# Redesigning a minibinder against a gamma-2-syntrophin-like protein

The target was a gamma-2-syntrophin-like protein from Euteleostomi, possibly a single domain of it: MCSWQGEMLCFTVDFALGFTCFDSKTKNVLWRFKFSQLKGSSDDGKTRVKLLFQNLDTKQIETKELEFQDLTVVLHCIHSFIAAKVASVDPVFIDSQSIARKHTYSH

The starting design was an 85-residue minibinder: SSSSNKRLLEEIEDILQAVRFVKEMYERILRRLKAALAAASGASSEEAEAIKAKIREIEEMIEEAERYEKALEKRAKELKAAINS

Computed backbone of the complex, before any changes:
Amino acid sequence: MCSWQGEMLCFTVDFALGFTCFDSKTKNVLWRFKFSQLKGSSDDGKTRVKLLFQNLDTKQIETKELEFQDLTVVLHCIHSFIAAKVASVDPVFIDSQSIARKHTYSH
Amino acid sequence: SSSSNKRLLEEIEDILQAVRFVKEMYERILRRLKAALAAASGASSEEAEAIKAKIREIEEMIEEAERYEKALEKRAKELKAAINS
């Protein structure tokens, strides 16, 4: 799970739950959509991302706008999370398909 | 087992959506970097080389995402065939 905390909002990315936005103080879920509901995205190249989710009941597109300090950091974290998840579903897969991992997070 | 294959397929398809999301974002970044390089025709060679280095970095991330996507699509196809046999 990847998470970002601001003063007002928290945002998480998790494969089981998808995308979740909740109030930082109350912890109430404001909205949640699964990855399968994501139909598109756009961004301003700096801090703002728009996510386009399809509501499963109404079939309408709901646009959610998020603001981050640095989109590149967010993207790098999600990419690293994907790499870890791929390894967990098929550990041999990583060794046989790719050796070109650069600038991954490490301790 | 068929139920184990169905759970794995669902997980792989979720990962695929995440991979595609990340790839699309990298592709937008790449387009912006290429536009910035074109607009920097009067910039110093150091500034141009910095943009080119960033382009190469983003291209490598896209290539990695495409390798994941291709392999996961292959695995998903195999699982679908096994479930439907």

The site centred on a target helix bearing L75, H79, I82, K85 and V86, flanked by target F15 and the stretch from F35 to G45. The binder's first helix lay along this surface, and its second met the target around H79 and V86.

All structures and binding effects described here came from calculation, not experiment. Each candidate was made from the baseline, the best design up to that point, and compared with it. Replacements always refer to the binder.

1. E11Y/A18M/E64V removed salt bridges to target K85 and R101 and enlarged an alanine facing target F15, F35 and I82. Predicted binding was about the same. Binder M18 reached target F19, V64 met target H79, and Y11 stayed against target V89, so added nonpolar contact may have offset the lost charge pairs.

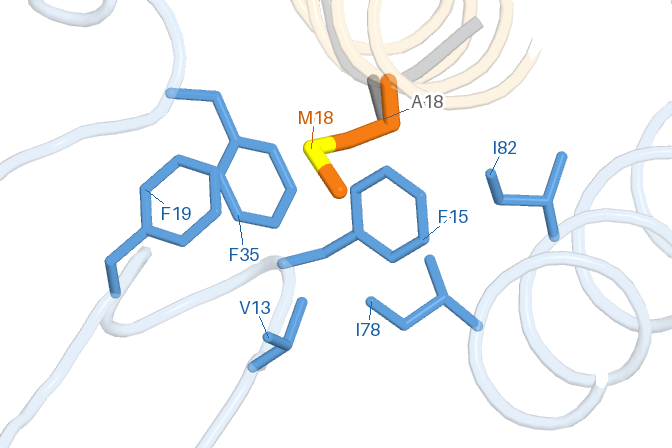
A18M is shown near target F15, F19, F35 and I82, with the old side chain gray, the new one orange and target residues blue. In every panel, a dashed line is a polar contact in that particular model; the text counts only contacts that most of the models share.

2. M61N/E64H changed a methionine resting on target H79 and the glutamate paired with target R101. The calculation favored neither this candidate nor the baseline. Binder N61 still lay against target H79, which H64 only grazed, suggesting that neither the methionine nor the salt bridge was essential.

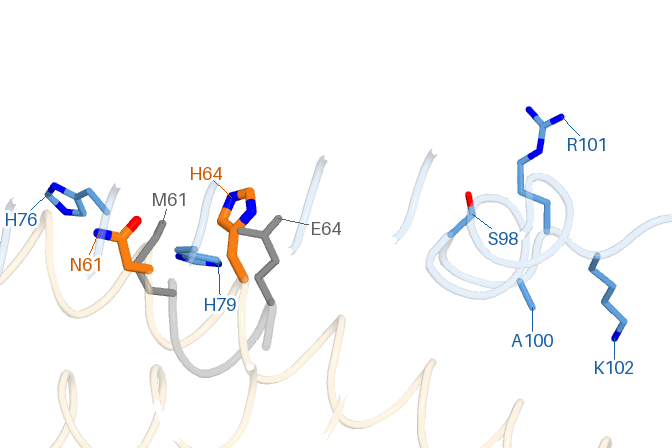
M61N and E64H are shown with target H76, H79 and R101.

3. R32S/E64L replaced the same glutamate and an arginine that held target D43 by a salt bridge and a backbone hydrogen bond. The candidate was a poorer predicted binder. Binder S32 scarcely reached target D44 and G45, while L64 settled on target H79, which lost its hydrogen bond from binder Y26. Either the very short serine or the rearrangement around H79 could have been responsible.

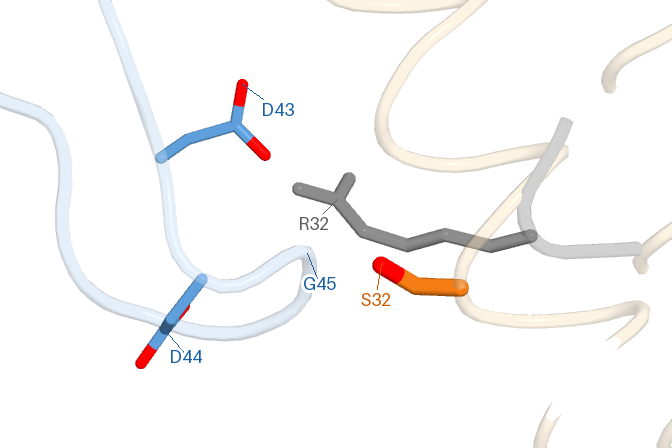
R32S is shown beside target D43, D44 and G45.

4. M61N/A65L/R67M altered the second helix, where M61 touched target H79, A65 had no steady partner and R67 brushed target Q97. This was a far better predicted binder and became the baseline. Binder L65 reached target H79 and I82, N61 kept its contact, and M67 skimmed target R101. Binder F21 also gained target F19, and Y68 gained target I82. Leucine filling space against the target helix was a plausible cause, though it was never tested alone.

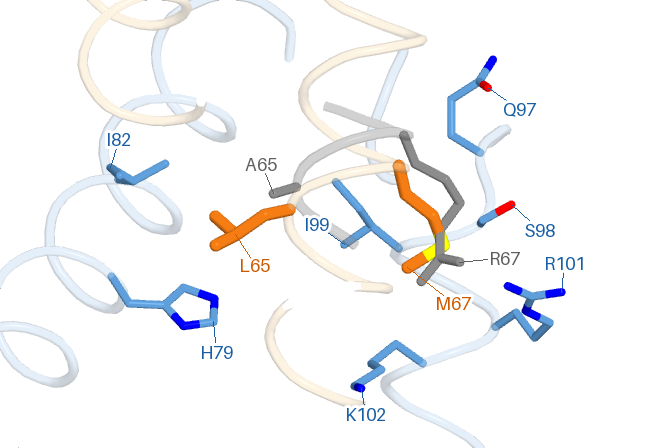
A65L and R67M are shown with target H79, I82, Q97 and R101.

5. E11G/F21I removed the glutamate paired with target K85 and a ring seated among target F19, L38, S41 and L51. The model judged binding less likely. Binder G11 had no steady contact, and I21 lay on target L38, K39 and G40, away from F19 and L51. The branched isoleucine probably fitted this hydrophobic pocket poorly, and glycine may have loosened the helix.

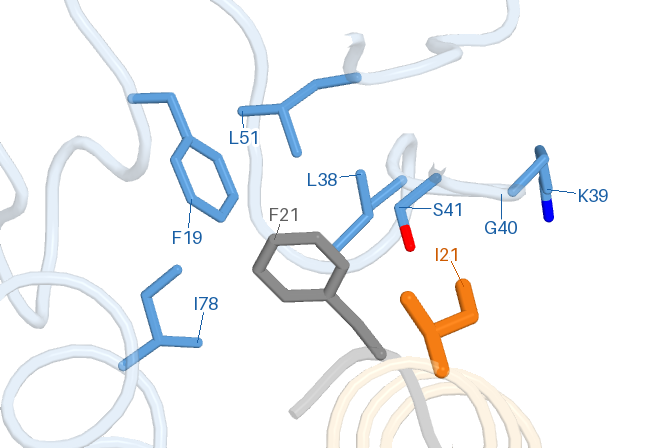
F21I is shown among target F19, L38, K39, G40 and L51.

6. D14S/F21R changed that ring again, along with an aspartate lightly touching target F15, F35 and S36. Weaker binding was expected. Binder R21 contacted target L38 and K39 but missed F19 and L51, and S14 only grazed target S36. A charged side chain was presumably ill suited to the oily pocket.

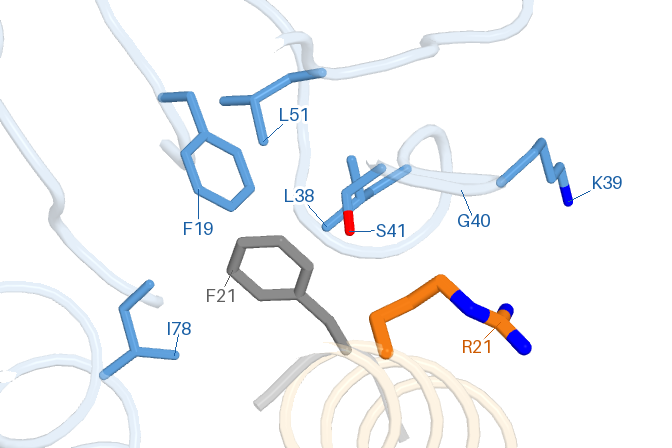
F21R is shown with target F19, L38, K39 and L51.

7. R28W/E57D replaced an arginine that hydrogen-bonded to target S41 and paired with D43, and a glutamate hydrogen-bonded to target H76. The calculation disfavored it. Binder W28 leaned on target D43, V49, F68 and L71, while the shorter D57 lost contact. The new nonpolar surface apparently did not repay the polar bonds given up.

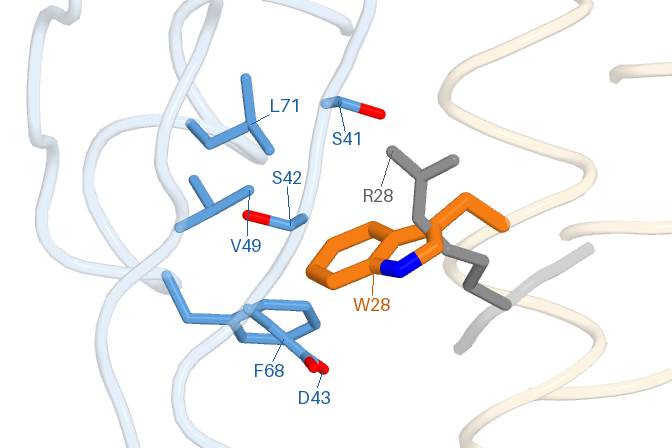
R28W is shown with target S41, D43, V49, F68 and L71.

8. F21L/R32I exchanged the ring in the target F19 pocket and an arginine bonded to target D43. The candidate was about as likely to bind, by the model. Binder L21 kept target F19 and L38, whereas I32 hardly met the target loop at D44 and G45. Reaching F19 may explain why leucine was tolerated, and the salt bridge from binder R32 appeared dispensable here.

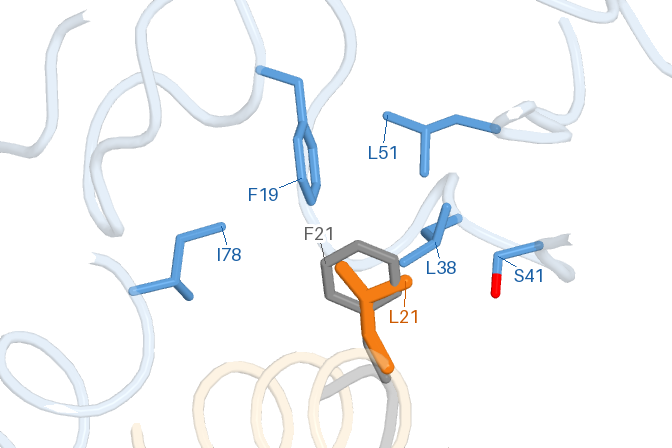
F21L is shown among target F19, L38, S41 and L51.

9. D14E/A18G lengthened the aspartate that skimmed target F15, F35 and S36, and trimmed the alanine against target F15, F35 and I82. The result was a better predicted binder, and both replacements were carried forward. Binder E14 touched target K34 and hydrogen-bonded to the backbone of F35 and S36 and to the S36 side chain, while G18 made only faint contact. The extra methylene probably brought the carboxylate within reach, perhaps helped by the room glycine left.

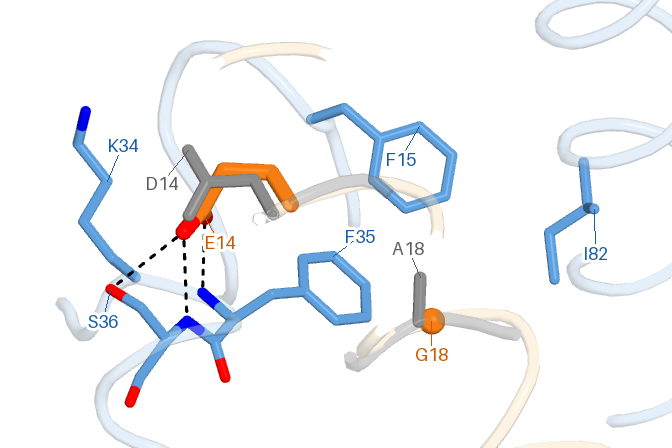
D14E and A18G are shown with target F15, K34, F35, S36 and I82.

10. E14R/L72F reversed the charge of the residue bonded to target F35 and S36 and enlarged a leucine that just reached target V86. This candidate was expected to be a weaker binder. Binder R14 lost those hydrogen bonds and lay on target F15, while F72 met target V86 and D90. Losing the carboxylate's bonds was the likelier cost.

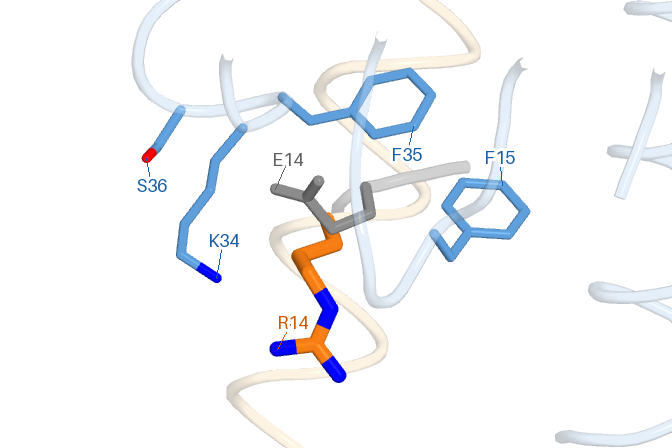
E14R is shown beside target F15, K34, F35 and S36.

11. Y26H/L65H/R75M changed a tyrosine that touched target L75 and hydrogen-bonded to H79, a leucine also on target H79, and an arginine with no steady partner. Predicted binding was poorer. Both new histidines touched target H79, but the hydrogen bond was gone, and binder M75 met target D90. Histidine may have been too short at position 26 or too polar at 65.

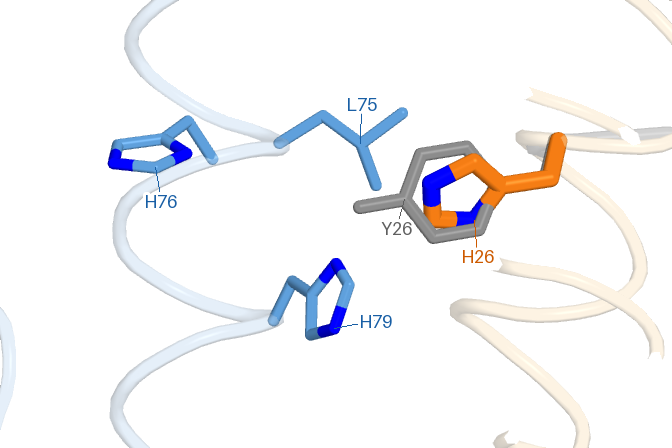
Y26H is shown with target L75, H76 and H79.

12. L8I/E11Q altered a leucine on target V89 and the glutamate paired with target K85. The prediction hardly moved. Neither new side chain held a steady contact, which suggested that this end of the interface contributed little.

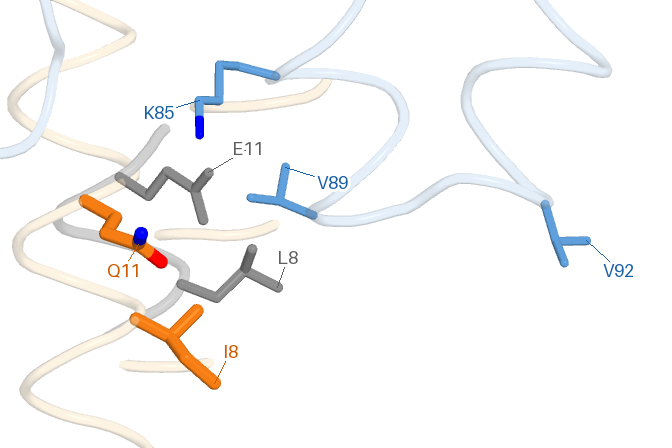
L8I and E11Q are shown near target K85, V89 and V92.

13. M25I/L72F replaced a methionine on target L75 and the leucine at the edge of target V86. Binding was expected to be much the same. Binder I25 added target D43, and F72 spread over target I82, K85, V86 and V89. Binder V22 lost target I82 and R32 lost target G45, however, so gains and losses may have cancelled.

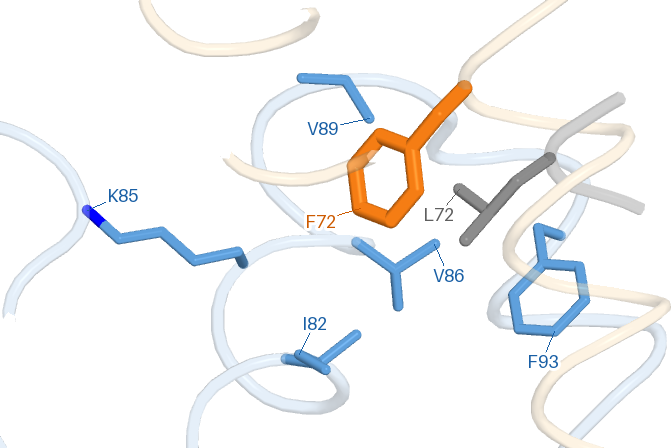
L72F is shown with target I82, K85, V86 and V89.

14. I12N/E14F/I15L changed an isoleucine without a steady partner, the glutamate bonded to target F35 and S36, and an isoleucine on target F15 and K85. The calculation disfavored the combination. Binder N12 stayed out of contact, F14 rested on target F15, and L15 added target I82 and V86. As in candidate 10, nonpolar contact seemed a poor substitute for the glutamate's hydrogen bonds.

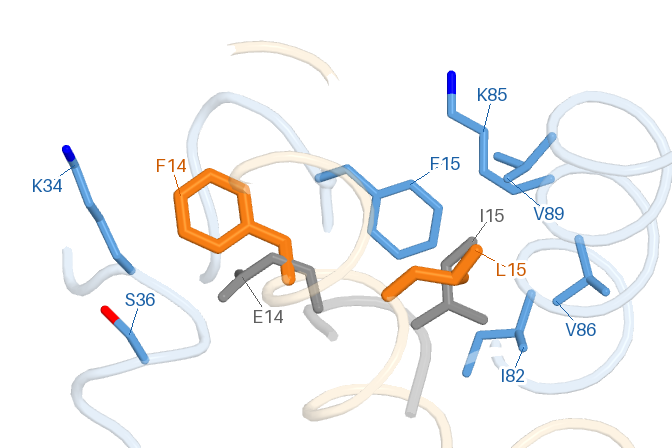
E14F and I15L are shown with target F15, S36, I82, K85 and V86.

15. I15W/F21L/L72F changed the residues on target F15 and K85, in the F19 pocket and beside V86, respectively. The candidate was less likely to bind, by the model. Binder W15 added target F35, F81 and I82, and F72 covered target K85, V86 and V89. Yet binder E14 lost its hold on target F35, and L21 this time missed target F19. The bulky tryptophan may have displaced its neighbours.

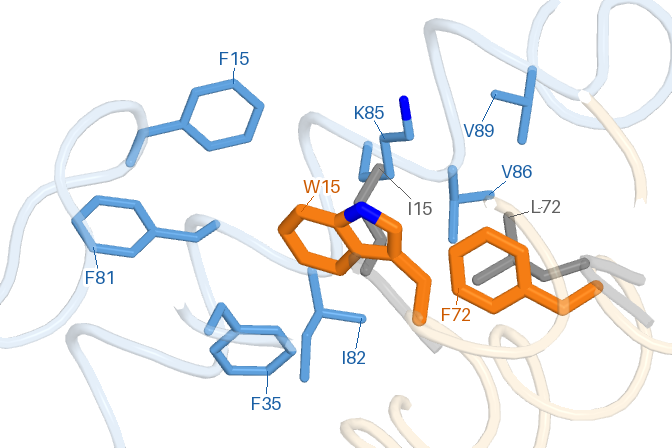
I15W and L72F are shown with target F15, F35, F81, K85 and V86.

16. I15L/Y68Q replaced the isoleucine on target F15 and K85 and a tyrosine lying across target I82, A83 and V86. A poorer predicted binder resulted. Binder L15 added target I82, while Q68 kept target V86 and hydrogen-bonded to H79, which lost its contact with binder Y26. Removing a ring from this nonpolar patch was a plausible cost, although I15L could have contributed.

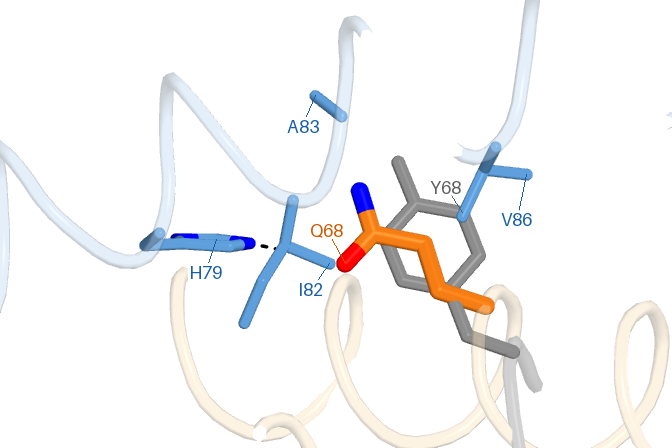
Y68Q is shown with target H79, I82, A83 and V86.

17. G18Y/Y68R changed the same tyrosine and the glycine sitting loosely by target F15, F35 and I82. The model expected weaker binding. Binder Y18 pressed against those residues and hydrogen-bonded to the backbone of target D14, but binder E14 lost target K34 and F35. Binder R68 kept only target A83. Crowding near the glutamate and loss of the ring at 68 may both have hurt.

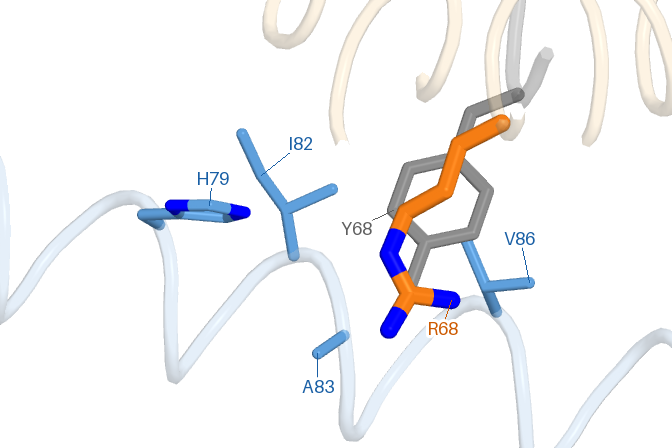
Y68R is shown beside target H79, I82, A83 and V86.

18. I29V/R75N shortened an isoleucine that brushed target L75 and an arginine lacking steady contact. Predicted binding was essentially unchanged. Binder V29 still grazed target L75 and N75 just reached target D90, so both positions were probably peripheral.

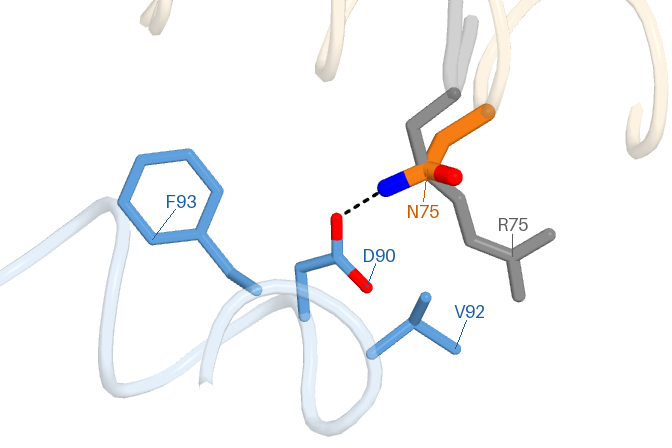
R75N is shown near target D90, V92 and F93.

19. M25W/Y68F enlarged the methionine on target L75 and removed the hydroxyl from the tyrosine over target I82, A83 and V86. The calculation favored this candidate, and it became the baseline. Binder W25 spanned target D43, V49, L71 and L75, F68 lay on target A83, V86 and I99, and F21 gained target I78. Tryptophan probably filled the hydrophobic patch reached in candidate 7, now without sacrificing binder R28, though its effect was not separated from that of Y68F.

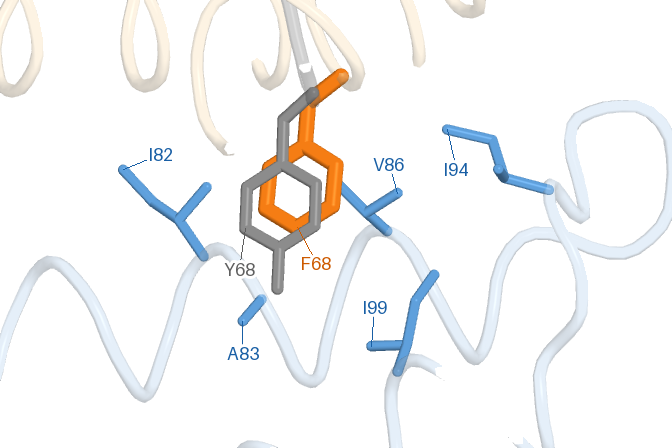
Y68F is shown with target I82, A83, V86, I94 and I99.

Candidate 19 was the best design overall and a far better predicted binder than the start. It carried D14E/A18G/M25W/M61N/A65L/R67M/Y68F, and its interface was modelled with confidence.

Its sequence was: SSSSNKRLLEEIEEILQGVRFVKEWYERILRRLKAALAAASGASSEEAEAIKAKIREIEENIEELEMFEKALEKRAKELKAAINS

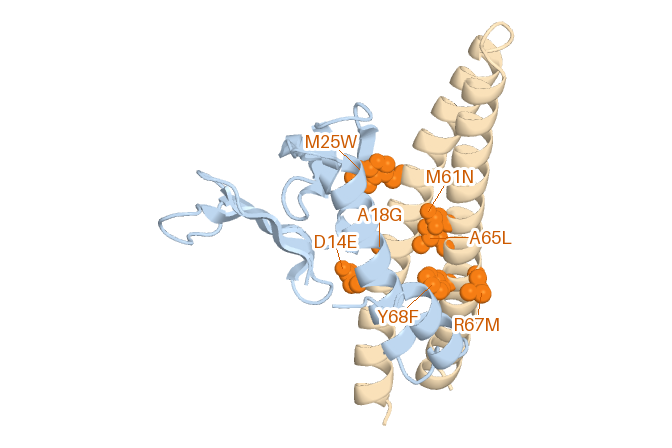
The final complex is shown with the target pale blue, the binder pale orange and the side chains that differ from the start as orange spheres.

Taken together, the predictions favored a hydrophobic middle on the binder's first helix: F21 in the pocket at target F19 and L51, V22 against the target helix, W25 over target V49, L71 and L75, and Y26 hydrogen-bonded to target H79. Polar anchors flanked it, with a glutamate at binder position 14 for target F35 and S36 and an arginine at 28 for target S41 and D43. On the second helix, they favored an aromatic ring at 68 over target A83 and V86. Leucine at 65 arrived with the largest gain, although it held no steady contact in the final model.

Binder positions 8, 11, 29, 64, 72 and 75 each tolerated some change. The predictions disfavored candidates that gave up either polar anchor, drew position 21 away from target F19, put histidines at 26 and 65, or placed glutamine or arginine at 68. They also disfavored those with large rings at 15 or 18, where added contact came with a looser grip by binder E14.